# Mutating a nanobody against Streptomyces signal peptidase I

Target, signal peptidase I from Streptomyces: MAETPSRGRSAAGLRPAIAALLGGRLVAVTVRGASMEPAYRDGDRVLVLRRRKALTAGQVVVVERPDGVMRWASPPLPPGSGGTTFRTRQWMIKRVAAAPGDPVPADVLPTWARGTQLRVPPDSLVLLGDNADFSIDSRTVGYFPVARVLGPVLHHRPARQPGPPRA

Starting nanobody (VHH), numbered sequentially along the chain: EVQLVESGGGVVQPGGSLRLSCAASGFIVSEKLLYWYRQAAGIERELIARINIFGFIDYVDSVKGRFTISRDNSENTMYLQMNSLRAEDTGLYYCAKYKPLGPLRQEFIWGQGTLVTVSS

All structures and changes in binding were predicted, and none was measured.

## R50V and P103Y

The R50V/P103Y mutant was predicted to bind far less avidly than its parent, the starting design. In the parent, Arg50 of CDR2 hydrogen-bonded to the backbone of target Asp107, Val108 and Leu109, while Pro103 of CDR3 rested against target Asp130. The variant could not be placed reliably. Valine's side chain cannot hydrogen-bond, but either mutation could have been responsible.

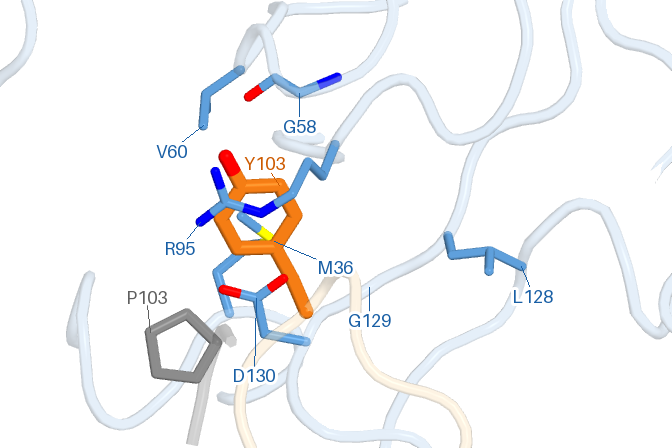
P103Y overlaid on the parent's pose near target Arg95, Leu128 and Asp130, with the old side chain gray, the new one orange and target residues blue. The close-ups each come from a single predicted structure, whose polar contacts are dashed; the discussion ignores those that don't recur across predictions.

## K32Y

K32Y amounted to a large downgrade in predicted binding. Lys32 of CDR1 had lain against target Asp133 and formed a salt bridge with it. With neutral tyrosine there, no dependable binding mode emerged, suggesting that the charge pair helped anchor the nanobody.

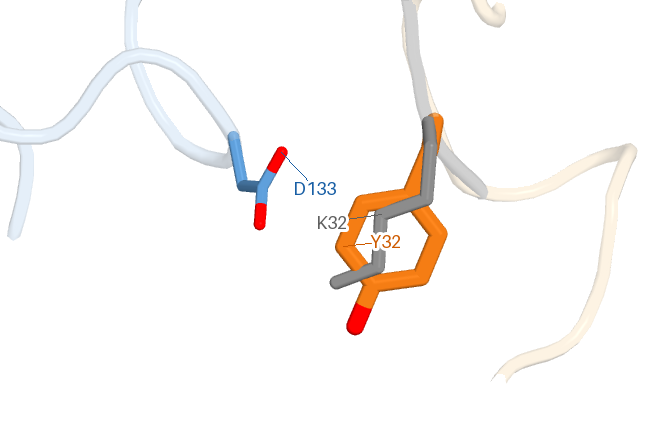
K32Y overlaid on the parent's pose beside target Asp133.

## R50Y and D58W

Computed against the parent, R50Y/D58W was strongly negative for binding. Asp58 of CDR2 had contacted target Pro110 and Thr111, hydrogen-bonding to both the backbone and side chain of that threonine. The variant's placement was uncertain. Two bulky aromatics probably could not reproduce the polar network of binder Arg50 and Asp58.

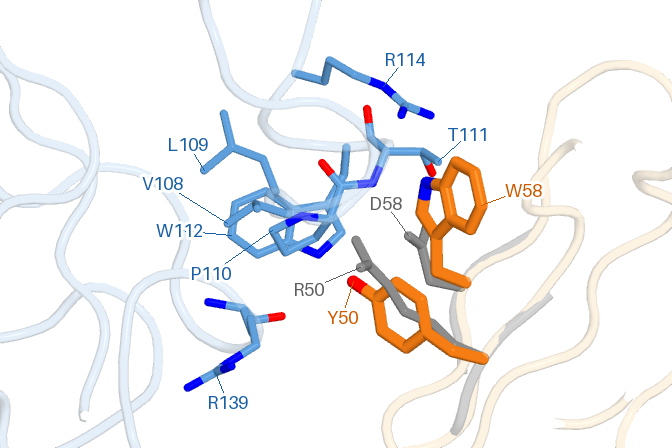
R50Y and D58W superimposed on the parent's pose, with target Val108 through Trp112, Arg114 and Arg139.

## D58G and P103L

Carrying D58G and P103L, the binder was predicted to bind far worse than the parent. Glycine removed the carboxylate that held target Thr111, and leucine replaced a rigid proline beside target Asp130. No convincing complex formed, and lost hydrogen bonds could not be separated from a possible change in CDR3 shape.

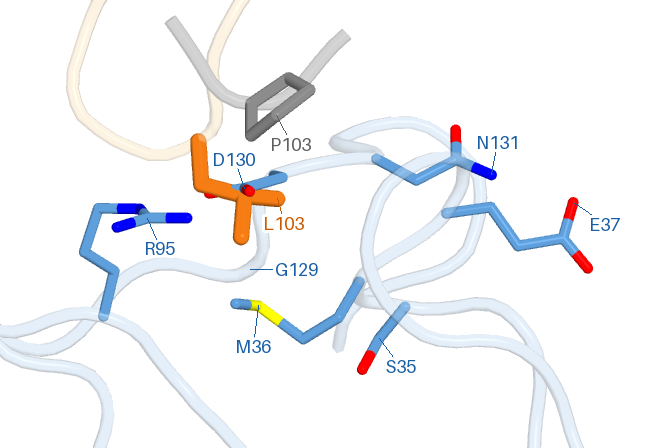
P103L overlaid on the parent's pose near target Met36, Arg95 and Asp130.

## Y59S

With Y59S, recognition of the target was expected to continue essentially unaltered. Tyr59 of CDR2 hydrogen-bonded to target Thr111 through its own backbone, and serine kept that bond, which probably explained the tolerance. Framework Leu47 lost its contact with target Asp107 at no evident cost. The mutation was not kept.

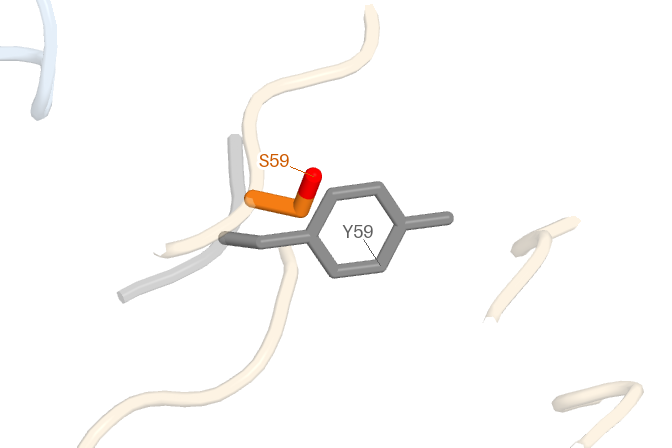
Y59S, with no target residue near enough to draw.

## D58T and P103H

The D58T/P103H mutant was expected to bind much less avidly than the parent. It had no reliable pose to inspect. Threonine, though polar, may have lacked the geometry of binder Asp58 for bonding to target Thr111, but the histidine replacing proline beside target Asp130 was also a candidate.

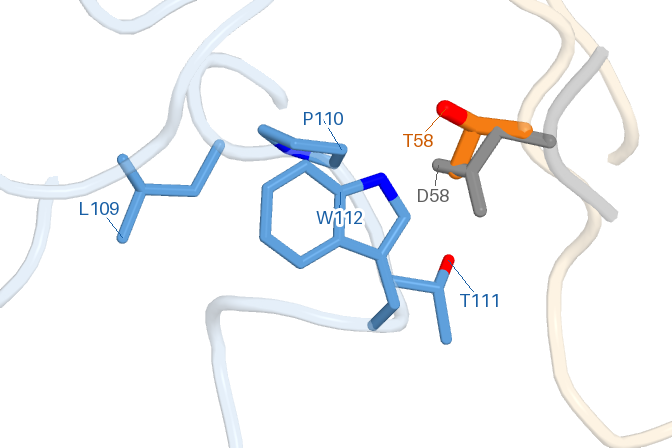
D58T with target Leu109, Pro110, Thr111 and Trp112.

## Y98K and P103E

Y98K with P103E was a severe downgrade to modelled binding. Tyr98 of CDR3 had leaned on target Ala132 and Arg139. In the parent's orientation, lysine would have sat near target Arg139 and glutamate near target Asp130. Like-charge repulsion was therefore plausible, although the variant's own orientation was unresolved.

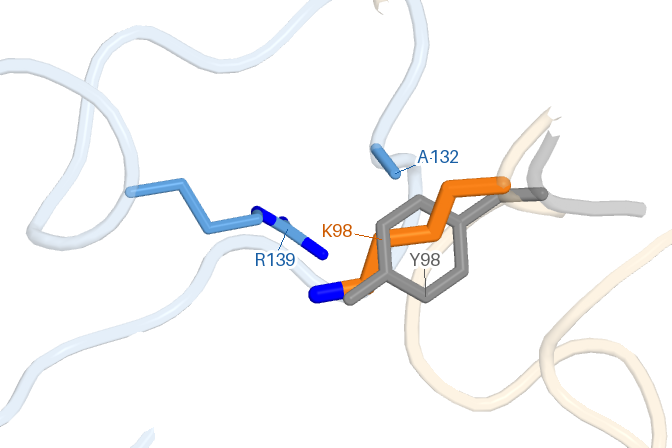
Y98K superimposed on the parent's pose beside target Ala132 and Arg139.

## R50G

Compared with the parent, R50G gave a sharply negative computed outcome. Glycine removed the side chain that bonded to the target backbone from Asp107 to Leu109, and no trustworthy pose remained. This single mutation implicated binder Arg50 directly, probably because its guanidinium group can donate several hydrogen bonds at once.

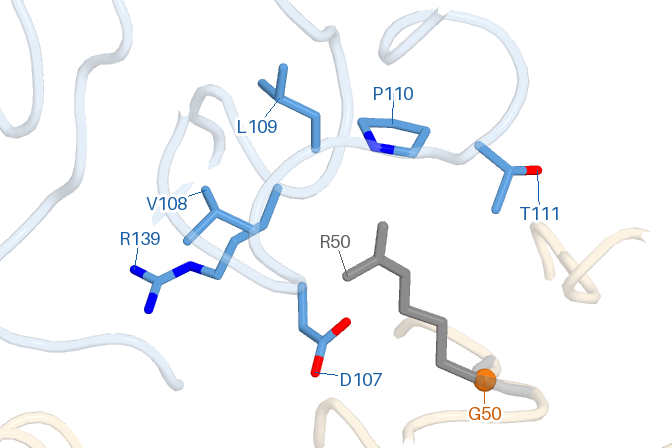
R50G overlaid on the parent's pose, with target Asp107 through Thr111 and Arg139.

## K32H and D58T

With K32H and D58T, the binder was modelled as binding far worse than the parent. Histidine, mostly uncharged at neutral pH, was probably a poor substitute for lysine opposite target Asp133, while threonine removed the carboxylate facing target Thr111. The complex was too uncertain to show which mattered more.

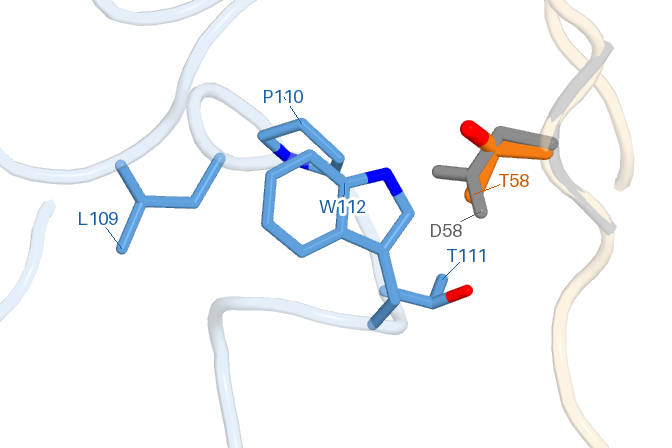
D58T set on the parent's pose near target Leu109 through Trp112.

## Y98N and Q106E

Once Y98N and Q106E were made in CDR3, predicted recognition improved, and this variant became the parent. Binder Asn98 only grazed target Ala132 and Asp133, where tyrosine had pressed against Ala132 and Arg139. Binder Gln106 had brushed target Leu128 and Arg139, whereas glutamate made no lasting contact.

The nanobody also shifted. Its Leu33 backbone gained a hydrogen bond to target Asp133, its Arg50 bonded to the backbone of target Arg139, and its Ile53 met target Asp133. In exchange, binder Leu33 and Asp58 stopped packing against target Arg139 and Thr111, respectively, and binder Lys97 lost its salt bridge to target Asp133. The gain may have come from this reseating, but neither mutation could be credited alone.

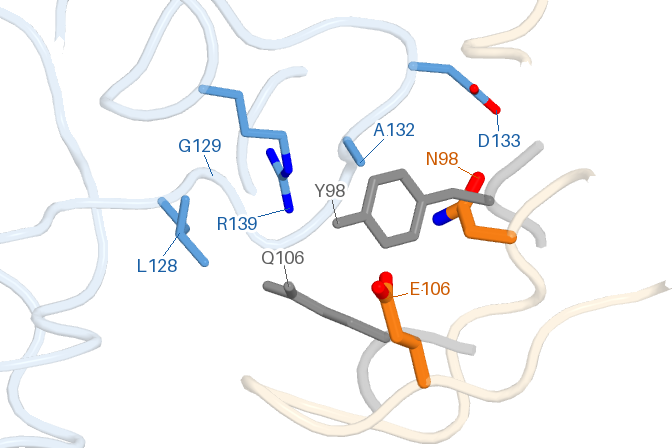
Y98N and Q106E with target Leu128, Ala132, Asp133 and Arg139.

## I28L and E31K

The I28L/E31K mutant was predicted to bind far less avidly than the new parent. In CDR1, Ile28 had made no persistent target contact, and Glu31 had only skimmed target Asp133. The variant found no reliable orientation, and these sparse contacts did not explain the loss.

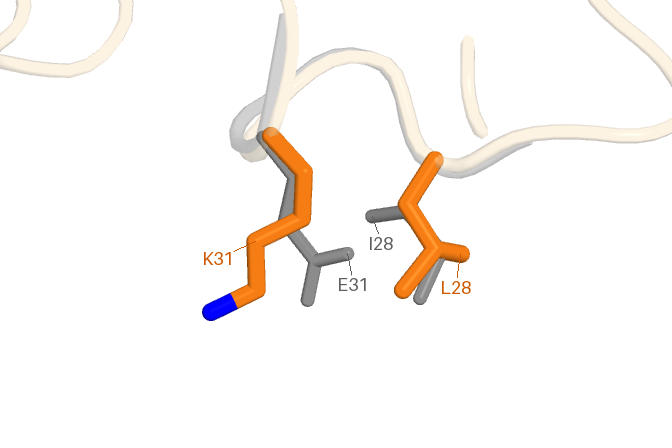
E31K and I28L overlaid on the parent's pose, with no target residue near enough to draw.

## E106Y

E106Y was a large upgrade to predicted binding and was carried forward. Where glutamate had lacked a steady partner, Tyr106 of CDR3 packed against target Leu128, and binder Pro103 gained contact with target Asp130. An aromatic ring can cover a hydrophobic side chain as a carboxylate cannot, which probably accounted for the benefit.

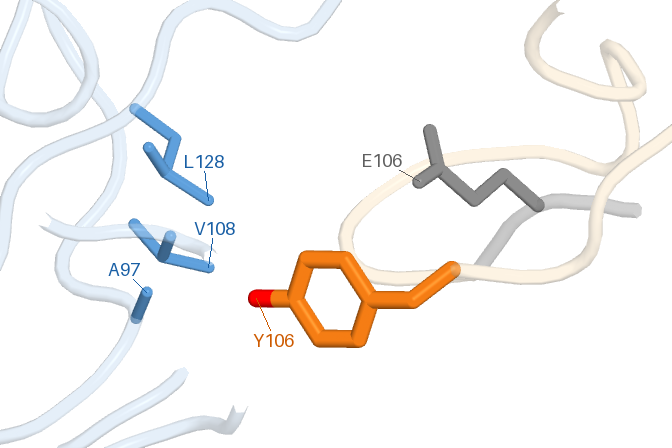
E106Y with target Ala97, Val108 and Leu128.

## L33E and D58N

Computed against the parent, L33E/D58N came out heavily negative for binding. Leu33 of CDR1 had bonded through its backbone to target Asp133, so glutamate risked bringing two acids together. Asparagine kept the size of binder Asp58 but exchanged an acceptor for a donor beside target Thr111. Without a credible pose, both explanations remained tentative.

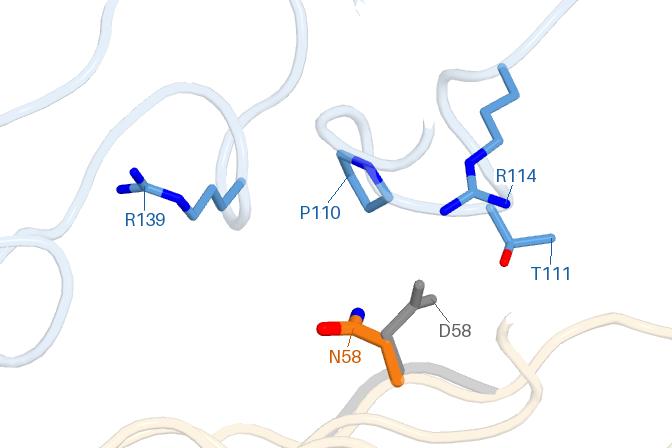
D58N superimposed on the parent's pose, with target Pro110, Thr111, Arg114 and Arg139.

## R50Y and I53V

Bearing R50Y and I53V, the binder was expected to bind much worse than the parent. Its Arg50 had been bonding to the backbone of target Asp107, Val108, Leu109 and Arg139, despite the nearby positive charge of target Arg114. Ile53 of CDR2 had contacted target Asp133 and Phe134. The variant could not be positioned with confidence. Given R50G, losing arginine seemed the likelier cause, though the shorter valine may have contributed.

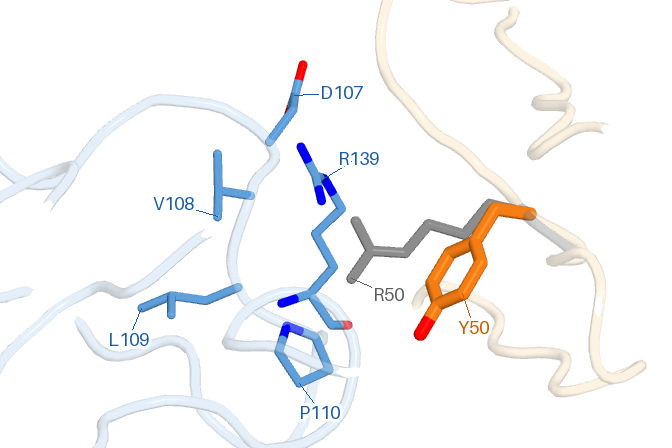
R50Y overlaid on the parent's pose, with target Asp107 through Pro110 and Arg139.

## I28L and F108K

With I28L and F108K in place, recognition was predicted to improve, and both were kept. Neither position 28 in CDR1 nor 108 in CDR3 touched the target steadily, before or after. Binder Arg50 gained packing against target Arg139 and lost its bond to the backbone of target Asp107, but the contacts offered no clear explanation. Tolerance of I28L here cast suspicion on E31K in the earlier pair, although the parents differed.

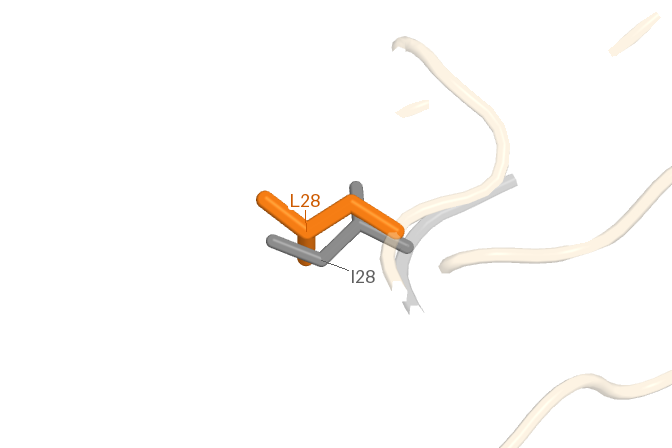
I28L, with no target residue close enough to show.

## L33N

The L33N mutant was predicted to bind less avidly than the parent and was dropped. Asn33 of CDR1 retained the backbone bond to target Asp133, packed against that residue and added a hydrogen bond to the backbone of target Ala132. Binder Asn52 also gained a bond to target Thr140, and binder Ile53 met target Asp133, while binder Arg50 lost its packing against target Arg139. That loss, or the cost of stripping water from an amide, may have outweighed the added contacts.

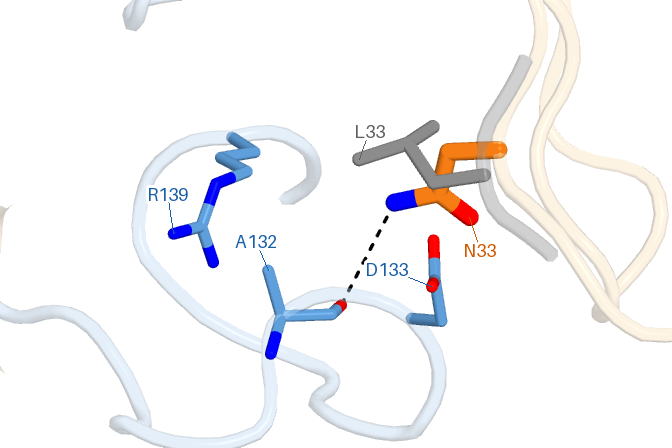
L33N with target Ala132, Asp133 and Arg139.

## The final design and what the predictions favored

The best design carried I28L, Y98N, Q106Y (by way of Q106E) and F108K, and was predicted, with a confidently modelled interface, to bind far better than the start.

Final sequence: EVQLVESGGGVVQPGGSLRLSCAASGFLVSEKLLYWYRQAAGIERELIARINIFGFIDYVDSVKGRFTISRDNSENTMYLQMNSLRAEDTGLYYCAKNKPLGPLRYEKIWGQGTLVTVSS

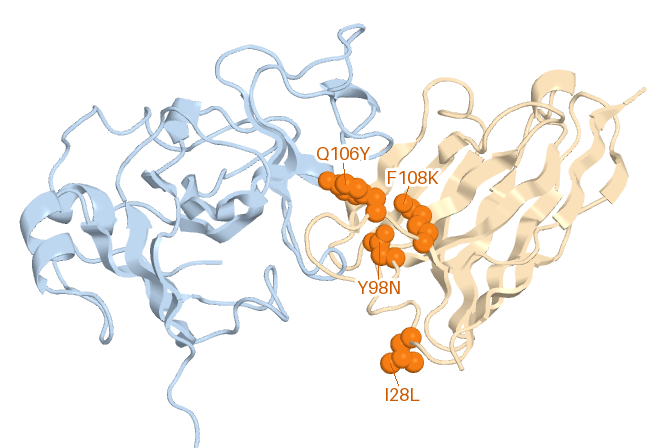
The final complex, with the target pale blue, the binder pale orange and side chains differing from the start as orange spheres.

The predictions favored three charged anchors on the binder: Lys32 paired with target Asp133, Arg50 bonded to the backbone of target Val108, Leu109 and Arg139, and Asp58 bonded to target Thr111. Single mutations supported the first two, whereas Asp58 was only changed in pairs.

Around these, the favored binder offered nonpolar and aromatic surfaces. Its Ile53 and Phe54 covered target Phe134, with Phe54 also reaching target Ile136. Its Leu47 and Phe56 met target Asp107 and Thr140, respectively, and its Pro103 and Leu104 lay against target Arg95. The clearest single gain came from binder Tyr106 against target Leu128. Binder position 59 bonded through its backbone and tolerated serine.

The predictions argued against replacing the charged anchors or putting asparagine at binder position 33, despite its extra hydrogen bond. Less certainly, since the evidence came from paired mutations, they also disfavored replacing binder Pro103 or introducing E31K, L33E or Y98K.